# Mutations in a minibinder against an acidobacterial CHRD domain

A tryptophan, set on a strand beside a proline-containing loop, was the most distinctive residue of the site examined on this target, a CHRD domain-containing protein from Acidobacteriota. All structures and binding effects described here were inferred by computation, and none was observed experimentally.

Target sequence: MLPSVAGLAVAALGLTAAGGHLAAQARTYAARLSPVPITVAMQDTVAGQGAATASLTGSTLTIEGTFEGLKSAATVARLHLAPRGVRGPAIGDLTVARATSGVVRGAVDLTDRQRQALEKSALYIQIHSEKAPDGNLWGWLVPQEVTR

Starting binder, 93 residues: DLKEFLKEYKKKFKKVEKKFYKALEKDDLEAVEVDLLELYEFGMKFLKKEAKKNPKIKKLYEVANLNYENYKEYDFNGYYLYSILQVIVKSLE

The predicted pose of the binder on its target:
Amino acid sequence: MLPSVAGLAVAALGLTAAGGHLAAQARTYAARLSPVPITVAMQDTVAGQGAATASLTGSTLTIEGTFEGLKSAATVARLHLAPRGVRGPAIGDLTVARATSGVVRGAVDLTDRQRQALEKSALYIQIHSEKAPDGNLWGWLVPQEVTR
Amino acid sequence: DLKEFLKEYKKKFKKVEKKFYKALEKDDLEAVEVDLLELYEFGMKFLKKEAKKNPKIKKLYEVANLNYENYKEYDFNGYYLYSILQVIVKSLE
Repeated sequence: MLPSVAGLAVAALGLTAAGGHLAAQARTYAARLSPVPITVAMQDTVAGQGAATASLTGSTLTIEGTFEGLKSAATVARLHLAPRGVRGPAIGDLTVARATSGVVRGAVDLTDRQRQALEKSALYIQIHSEKAPDGNLWGWLVPQEVTR
Repeated sequence: DLKEFLKEYKKKFKKVEKKFYKALEKDDLEAVEVDLLELYEFGMKFLKKEAKKNPKIKKLYEVANLNYENYKEYDFNGYYLYSILQVIVKSLE
């Protein structure tokens, strides 16, 4: 675990134990939100960091997270389907604070295929901002359970 | 020399790009990830050296390093590597 993301306690807690600490947590997920791949032109418009957690109950994925350090106010946030590091289509809308820092949250009803994608770590959150309308922060939801 | 490096780097990129698309067709990006990473790191090493005397290269190096740190931090795959390698190549054209 890299401690470089200050104030993101979720990541630290999720990695404190090897050996199956919370087996009943198989349906919880976490994401670190980081800048999308940037070009030189994007240095002044894309920045920030964040974290989110998600819980799957039945077919409903409930997401809550925070972000900070954007260069312009967040505008929209969405859940997307694609393998790690690959861009993909939006599959659900999320609510995001219209500011440079704040909360992102939402609930998305997943199809069977989308639930399978979640278990393969193929769903990501993306936050957009005024000066980065094509995307500012993104992050893949990965299971928090310890597996051997 | 910057110009000579760019010519050679583009040539190496085209060879790795061919391997990348072949690996993509076979759904086996792991086969090319080492090649992509080696070329990316080679490029970063050159950019770091040139950054000492060229402010535009300094900015490109900073971007390349940030994208590289995100690649490593999030354990992204070869498609992500290809994407950030393209940023370097296109910026040097």

That tryptophan, target Trp138, lay near the loop running from Pro35 to Thr39. The site also included a strand bearing Arg32 and Ser34, and a second loop from Pro83 to Val86. The binder approached mainly through helix 3, helix 4 and the loop joining them. A script chose the mutations, and each variant was compared with the parent sequence, meaning the best design up to that point. Mutated residues always belong to the binder.

## The strand at target Arg32 and the flanking loops

The predicted affinity of the variant with aspartate in place of Glu73 increased. Glu73, in the binder's connecting loop, had formed a salt bridge with target Arg32, which the shorter aspartate only grazed. The binder shifted, bringing its Phe20 against target Val86, Leu24 against target Pro83 and Asn67 against target Pro37, while Tyr74 and Tyr80 each lost a contact. The new placement may have been worth more than the salt bridge. Asp73 was carried forward.

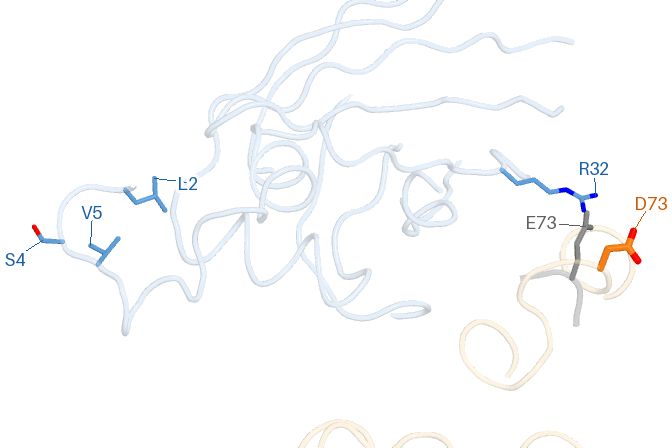
Aspartate in place of Glu73 near target Arg32, with the old side chain gray, the new one orange and target residues blue. Throughout, dashed lines are the polar contacts of just the one model drawn; the description keeps to bonds found in a majority of the models.

When introduced together, leucine in place of Asn67, phenylalanine in place of Tyr71 and tryptophan in place of Tyr74 were predicted to impair binding severely. The variant could not be placed reliably on the target. In the parent, Asn67 and Tyr71 of helix 3 had hydrogen-bonded to the target backbone at Ile38 and Pro35, respectively, and Tyr71 also to target Trp138. Tyr74, in the loop, had bonded to the backbone of target Arg32. Leucine and phenylalanine cannot form side-chain hydrogen bonds, a plausible cause, although no mutation was isolated.

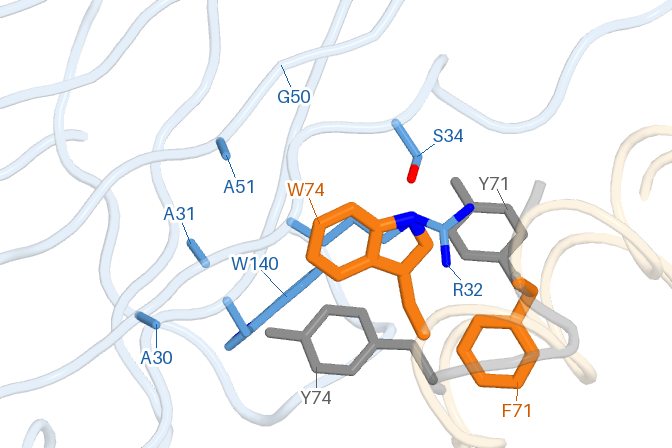
Tryptophan in place of Tyr74 and phenylalanine in place of Tyr71, laid onto the parent's pose near target Arg32, Ser34 and Trp140.

Valine in place of Leu24 gave a better predicted binder. Leu24, on helix 1, had rested against target Pro83, whereas the smaller valine made no consistent contact. The contacts did not explain the gain. Val24 joined the parent sequence.

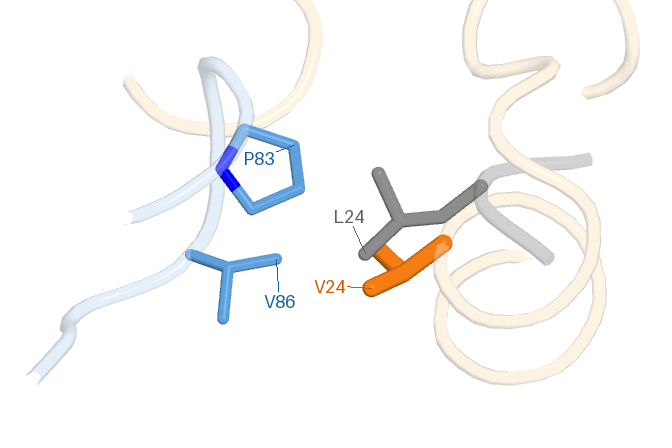
Valine in place of Leu24, with target Pro83 and Val86.

## Helix 3 and the connecting loop

The modelled affinity of the variant with isoleucine in place of Val63, alanine in place of Leu66 and arginine in place of Asn77 decreased sharply. Isoleucine met the same target residues as valine: Ile38, Thr39, Val40 and Gln43. Alanine gave up a faint contact with target Ile38, and loop position 77 engaged the target neither before nor after. Binder Tyr71 lost its contact with target Pro37, but these small changes did not identify a cause.

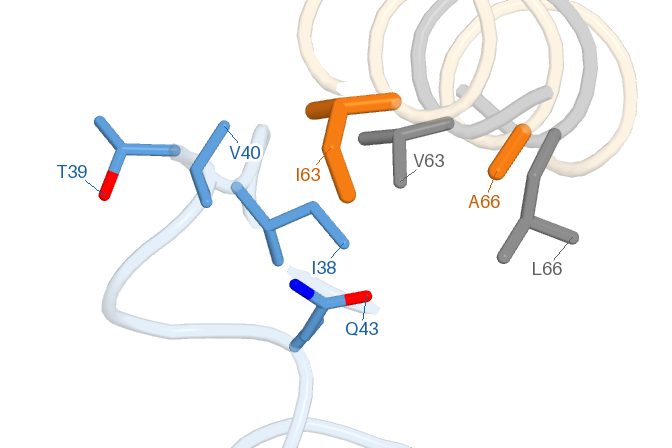
Isoleucine in place of Val63 and alanine in place of Leu66, with target Ile38, Thr39, Val40 and Gln43.

When introduced alone, leucine in place of Tyr71 was predicted to weaken binding greatly. The tyrosine had lain against target Ser34 and Pro37 while hydrogen-bonding to Trp138 and the Pro35 backbone. Leucine kept none of this, and the binder moved to a pose in which its Asp73 paired with target Arg32 but its Lys72 came close to that same positive charge. A ring tipped with a hydroxyl appeared to anchor the binder in a way that a shorter, purely nonpolar side chain could not.

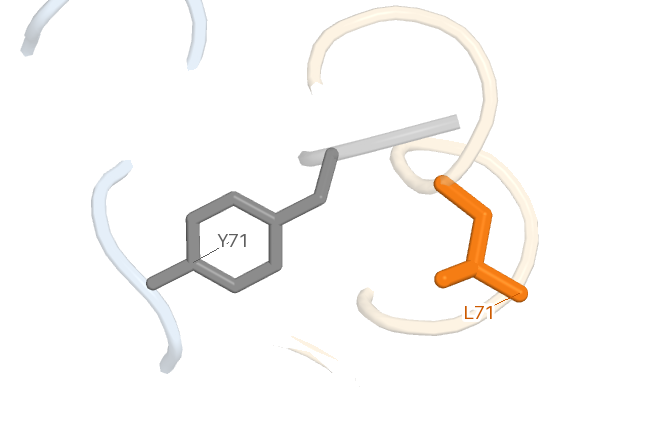
Leucine in place of Tyr71, with the old binder laid onto the new pose and no target residue near enough to draw.

Phenylalanine in place of Asn70, with glutamate in place of Phe76, yielded a better binder by prediction. On helix 3, the new ring extended an existing contact with target Pro35 to Ile38. In the loop, Phe76 had lacked a stable partner, whereas glutamate formed a salt bridge with target Arg84. Binder Asn67 also gained contact with target Ile38, and Asp73 a backbone hydrogen bond with target Arg32. Both mutations suited their surroundings chemically, and both were retained.

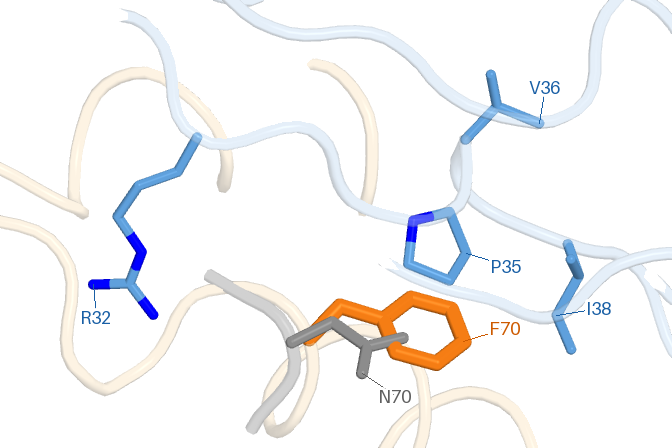
Phenylalanine in place of Asn70, with target Arg32, Pro35, Val36 and Ile38.

The computed affinity of the variant with serine in place of Tyr74, asparagine in place of Tyr82 and methionine in place of Val87 fell steeply. No dependable binding arrangement emerged. Tyr74 had hydrogen-bonded to target Ser34 and the Arg32 backbone, while on helix 4 Tyr82 had covered target Val86, and Val87 had met target Pro37 and Thr39. Losing two large rings may have mattered, but the three effects could not be separated.

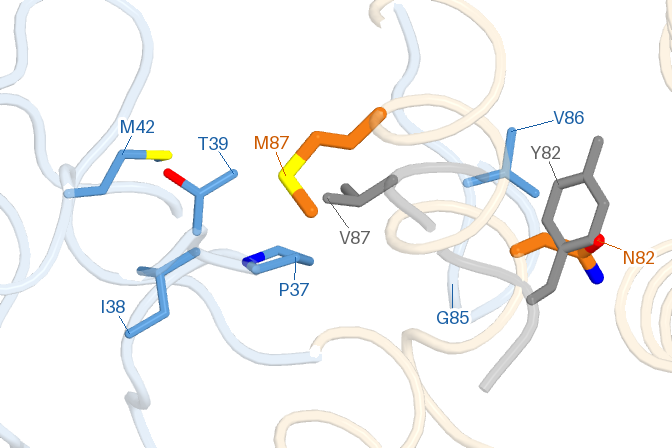
Methionine in place of Val87 and asparagine in place of Tyr82, with target Pro37, Thr39, Gly85 and Val86.

When restored to the binder, asparagine in place of Phe70 had no appreciable effect on predicted binding. It only brushed target Ser34 and Pro35, where the ring had covered Pro35 and Ile38, and binder Tyr71 and Asp73 each lost a contact. Because this variant still carried Glu76, the earlier gain probably owed more to the glutamate than to the ring. The parent kept Phe70.

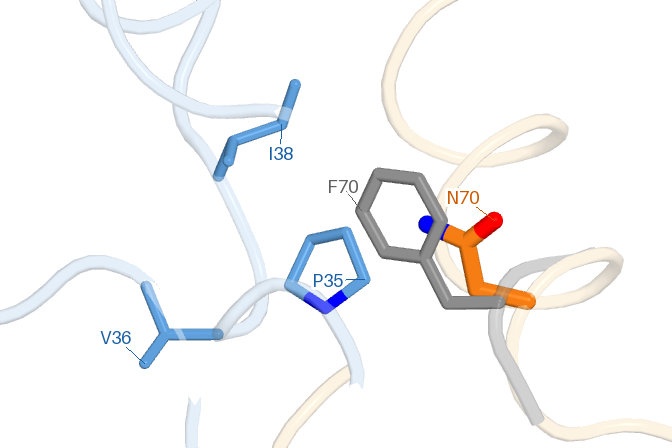
Asparagine in place of Phe70, with target Pro35, Val36 and Ile38.

Alanine in place of Asp73 made a far worse predicted binder. The backbone hydrogen bond with target Arg32 disappeared and the pose shifted. Although binder Leu66 now reached target Ile38, Tyr71 lost its hydrogen bonds to target Pro35 and Trp138 and its contact with Pro37. Since aspartate had also outperformed glutamate, a short acidic residue may have helped shape the loop and position Tyr71.

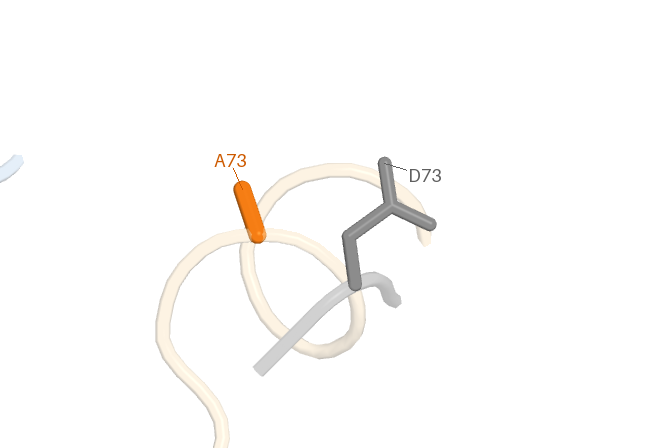
Alanine in place of Asp73, with the old binder laid onto the new pose and no target residue within drawing range.

## Helices 3 and 4 around target Pro37 and Trp138

The expected affinity of the variant with glutamine in place of Leu60, histidine in place of Tyr74 and glycine in place of Tyr80 decreased markedly. Position 60 on helix 3 stayed at the fringe of target Val40. Histidine still lay against target Arg32 but made neither of the tyrosine's hydrogen bonds, and glycine removed the helix 4 ring that had met target Trp140. The bond from binder Tyr71 to target Pro35 and the Glu76 salt bridge also vanished, suggesting disruption beyond the mutated positions.

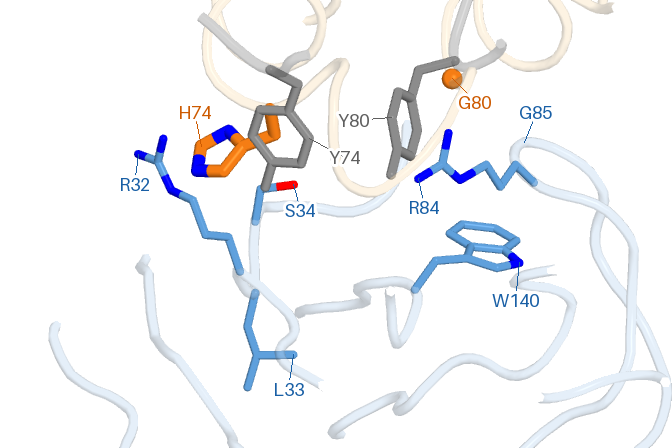
Histidine in place of Tyr74 and glycine in place of Tyr80, with target Arg32, Ser34, Arg84, Gly85 and Trp140.

When introduced into helix 4, tryptophan in place of Ser83 was predicted to impair binding strongly. Serine had sat against target Trp138, and tryptophan additionally reached target Pro37 and Arg87. The added contacts did not account for the loss, though the bulky ring may have crowded a space suited to a small residue.

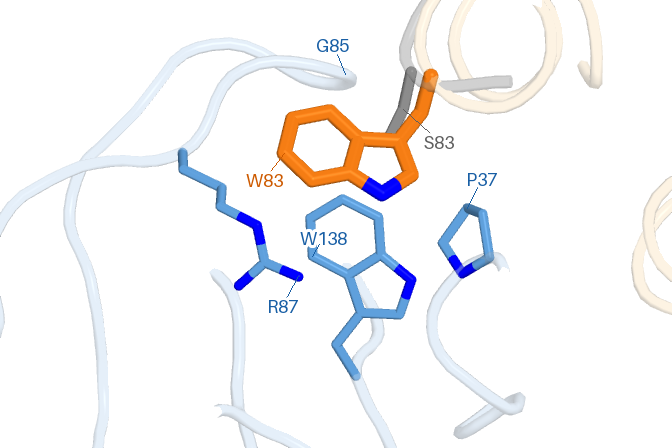
Tryptophan in place of Ser83, with target Pro37, Gly85, Arg87 and Trp138.

Arginine in place of Asn67 produced a much poorer binder in the model. Its position on the target was left uncertain. Asparagine had fitted against target Pro37 and Ile38 and hydrogen-bonded to the Ile38 backbone. Together with the earlier leucine-containing variant, this suggested a need for a compact polar group, which the long, charged arginine could not supply.

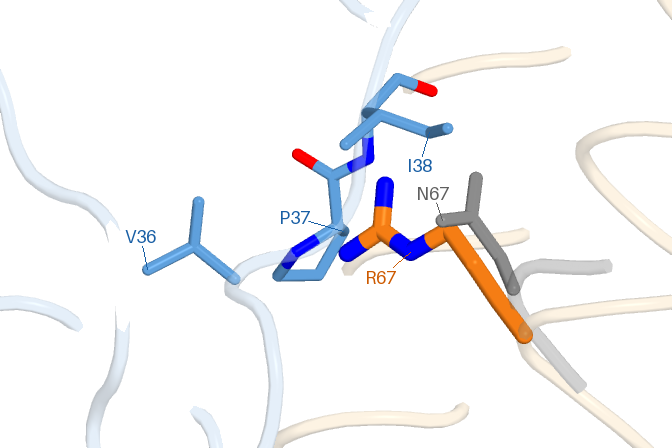
Arginine in place of Asn67, laid onto the parent's pose beside target Val36, Pro37 and Ile38.

The predicted affinity of the variant with glutamate in place of Val63 and arginine in place of Tyr71 dropped substantially. No credible complex was obtained. One charge replaced the valine nestled along target Ile38 to Gln43, and the other replaced the tyrosine bonded to target Pro35 and Trp138. Burying either would probably have been costly.

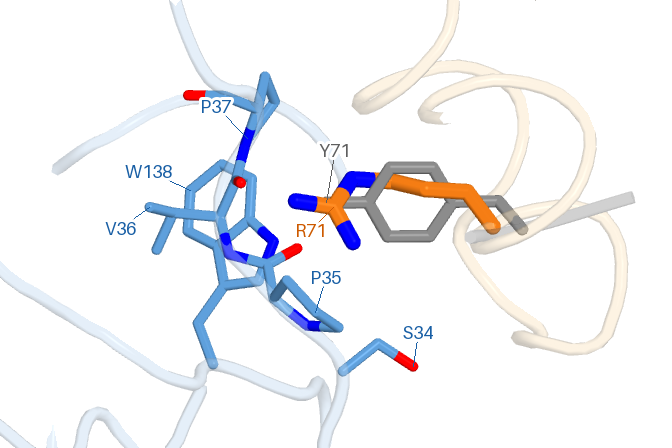
Arginine in place of Tyr71, laid onto the parent's pose near target Ser34, Pro35, Pro37 and Trp138.

When introduced by itself, methionine in place of Val87 was computed to impair binding heavily. Valine had touched both target Pro37 and Thr39, but methionine kept only Thr39. Binder Ser83 gained contacts with target Pro37 and Gly85, while Asn67 lost its packing against target Ile38 and Asp73 its bond with target Arg32. The compact, branched valine apparently fitted better, and this mutation could have sufficed to explain the earlier variant that contained it.

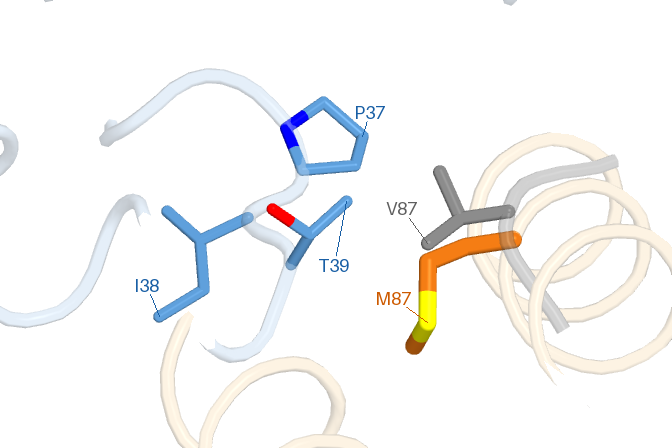
Methionine in place of Val87, with target Pro37, Ile38 and Thr39.

## Helices 3 and 4 at target Val40 and Arg84

Tryptophan in place of Tyr80 gave essentially no change in predicted binding. The contact with target Trp140 was lost, as was the bond between binder Asp73 and target Arg32. Binder Leu29 now met target Arg84, and Ser83 bonded to the target Gly85 backbone, perhaps in compensation. The parent retained Tyr80.

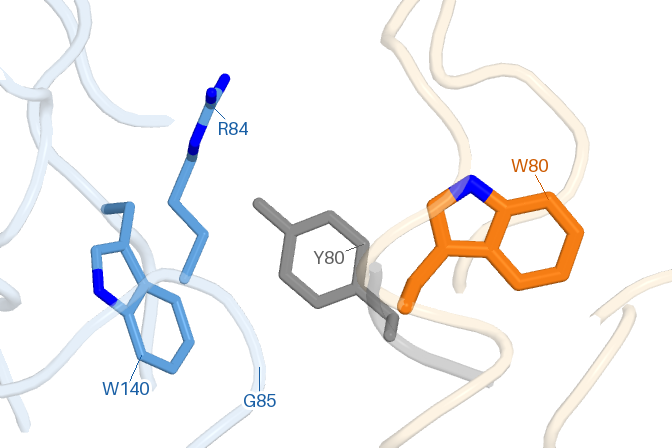
Tryptophan in place of Tyr80, with target Arg84, Gly85 and Trp140.

The modelled affinity of the variant with serine in place of Val63, arginine in place of Tyr79 and isoleucine in place of Ser83 decreased greatly. The binder could not be positioned with any assurance. Serine reduced the nonpolar surface facing target Ile38 and Val40, arginine put a positive charge where tyrosine had met target Arg84, and isoleucine added bulk beside target Trp138. Any of these could have contributed.

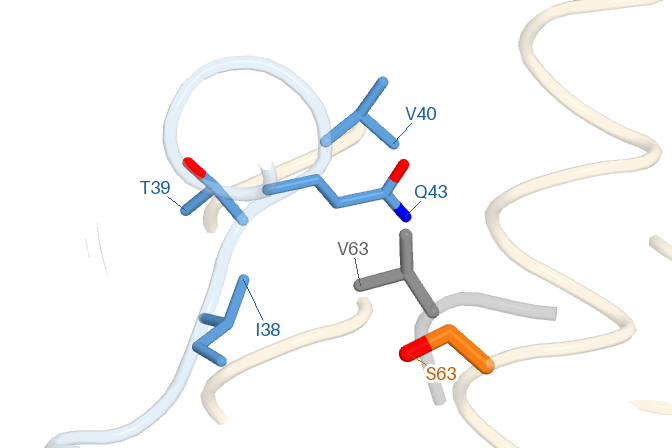
Serine in place of Val63, with target Ile38, Thr39, Val40 and Gln43.

When introduced together, isoleucine in place of Leu60, asparagine in place of Glu69 and glycine in place of Tyr79 were predicted to improve binding. On helix 3, position 60 still only skimmed target Val40, and position 69 had no lasting target contact. Glycine exchanged the tyrosine's packing against target Arg84 for light contact with Arg84, Gly85 and Val86. Binder Asp75 and Tyr80 now engaged target Arg84, and Tyr71 lay against target Trp138, although Asp73 and Tyr74 lost hydrogen bonds with target Arg32. Removing the ring may have let the target loop approach, but this was not isolated. All three mutations were carried forward.

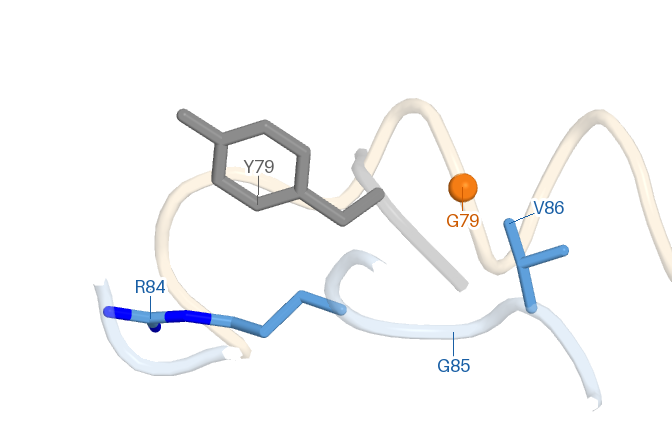
Glycine in place of Tyr79, with target Arg84, Gly85 and Val86.

Tyrosine in place of Phe70, with methionine in place of Gly79, gave a far worse predicted binder. Tyrosine contacted target Ser34 and Pro35 but not Ile38, and methionine lay against target Arg84. Binder Tyr74 and Val87 gained contacts, but Asp75 lost its bond with target Arg84, and Asn67 and Tyr71 their packing against target Ile38 and Trp138. Renewed bulk at position 79 or the added hydroxyl at position 70 could have been responsible.

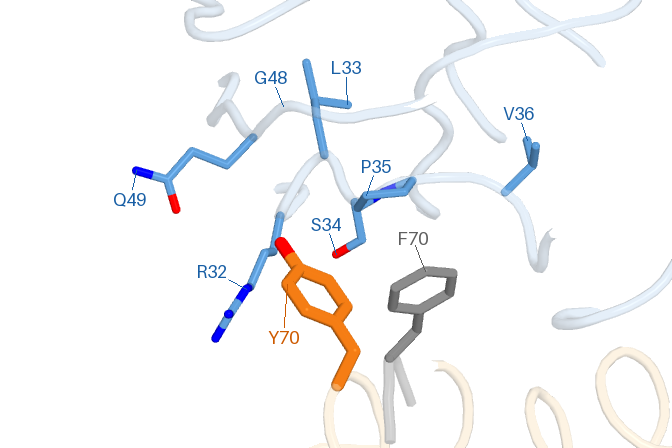
Tyrosine in place of Phe70, with target Arg32, Ser34, Pro35 and Val36.

## The interface as a whole

The best design carried Val24, Ile60, Asn69, Phe70, Asp73, Glu76 and Gly79. It was predicted to bind far better than the starting binder, with a confidently modelled interface.

Final sequence: DLKEFLKEYKKKFKKVEKKFYKAVEKDDLEAVEVDLLELYEFGMKFLKKEAKKNPKIKKIYEVANLNYNFYKDYDENGGYLYSILQVIVKSLE

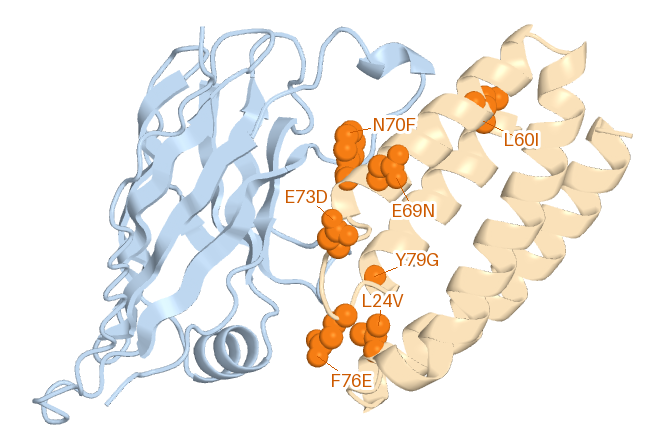
The final complex, with the target pale blue, the binder pale orange and side chains that differ from the start as orange spheres.

The predictions favored a binder that satisfied the exposed backbone of the target's Pro35 to Ile38 loop. Single mutations supported a compact amide at binder position 67, bonded to target Ile38, and a tyrosine at 71, bridging target Pro35 and Trp138. They also supported a small residue at 83, valine at 87 against target Thr39, valine over leucine at 24, and aspartate at 73 despite its lack of direct contact in the final model.

With less direct evidence, the predictions favored valine at binder position 63 beside target Ile38 and Val40, tyrosine at 74 along target Arg32 and Ser34, glutamate at 76 opposite target Arg84, and minimal bulk at 79. Position 70 tolerated asparagine or phenylalanine, and position 80 tyrosine or tryptophan. The changes to avoid were those that removed the hydrogen bonding of Asn67 or Tyr71, placed charges against the Pro35 to Val40 stretch of the target, or put large side chains at binder positions 83 and 87.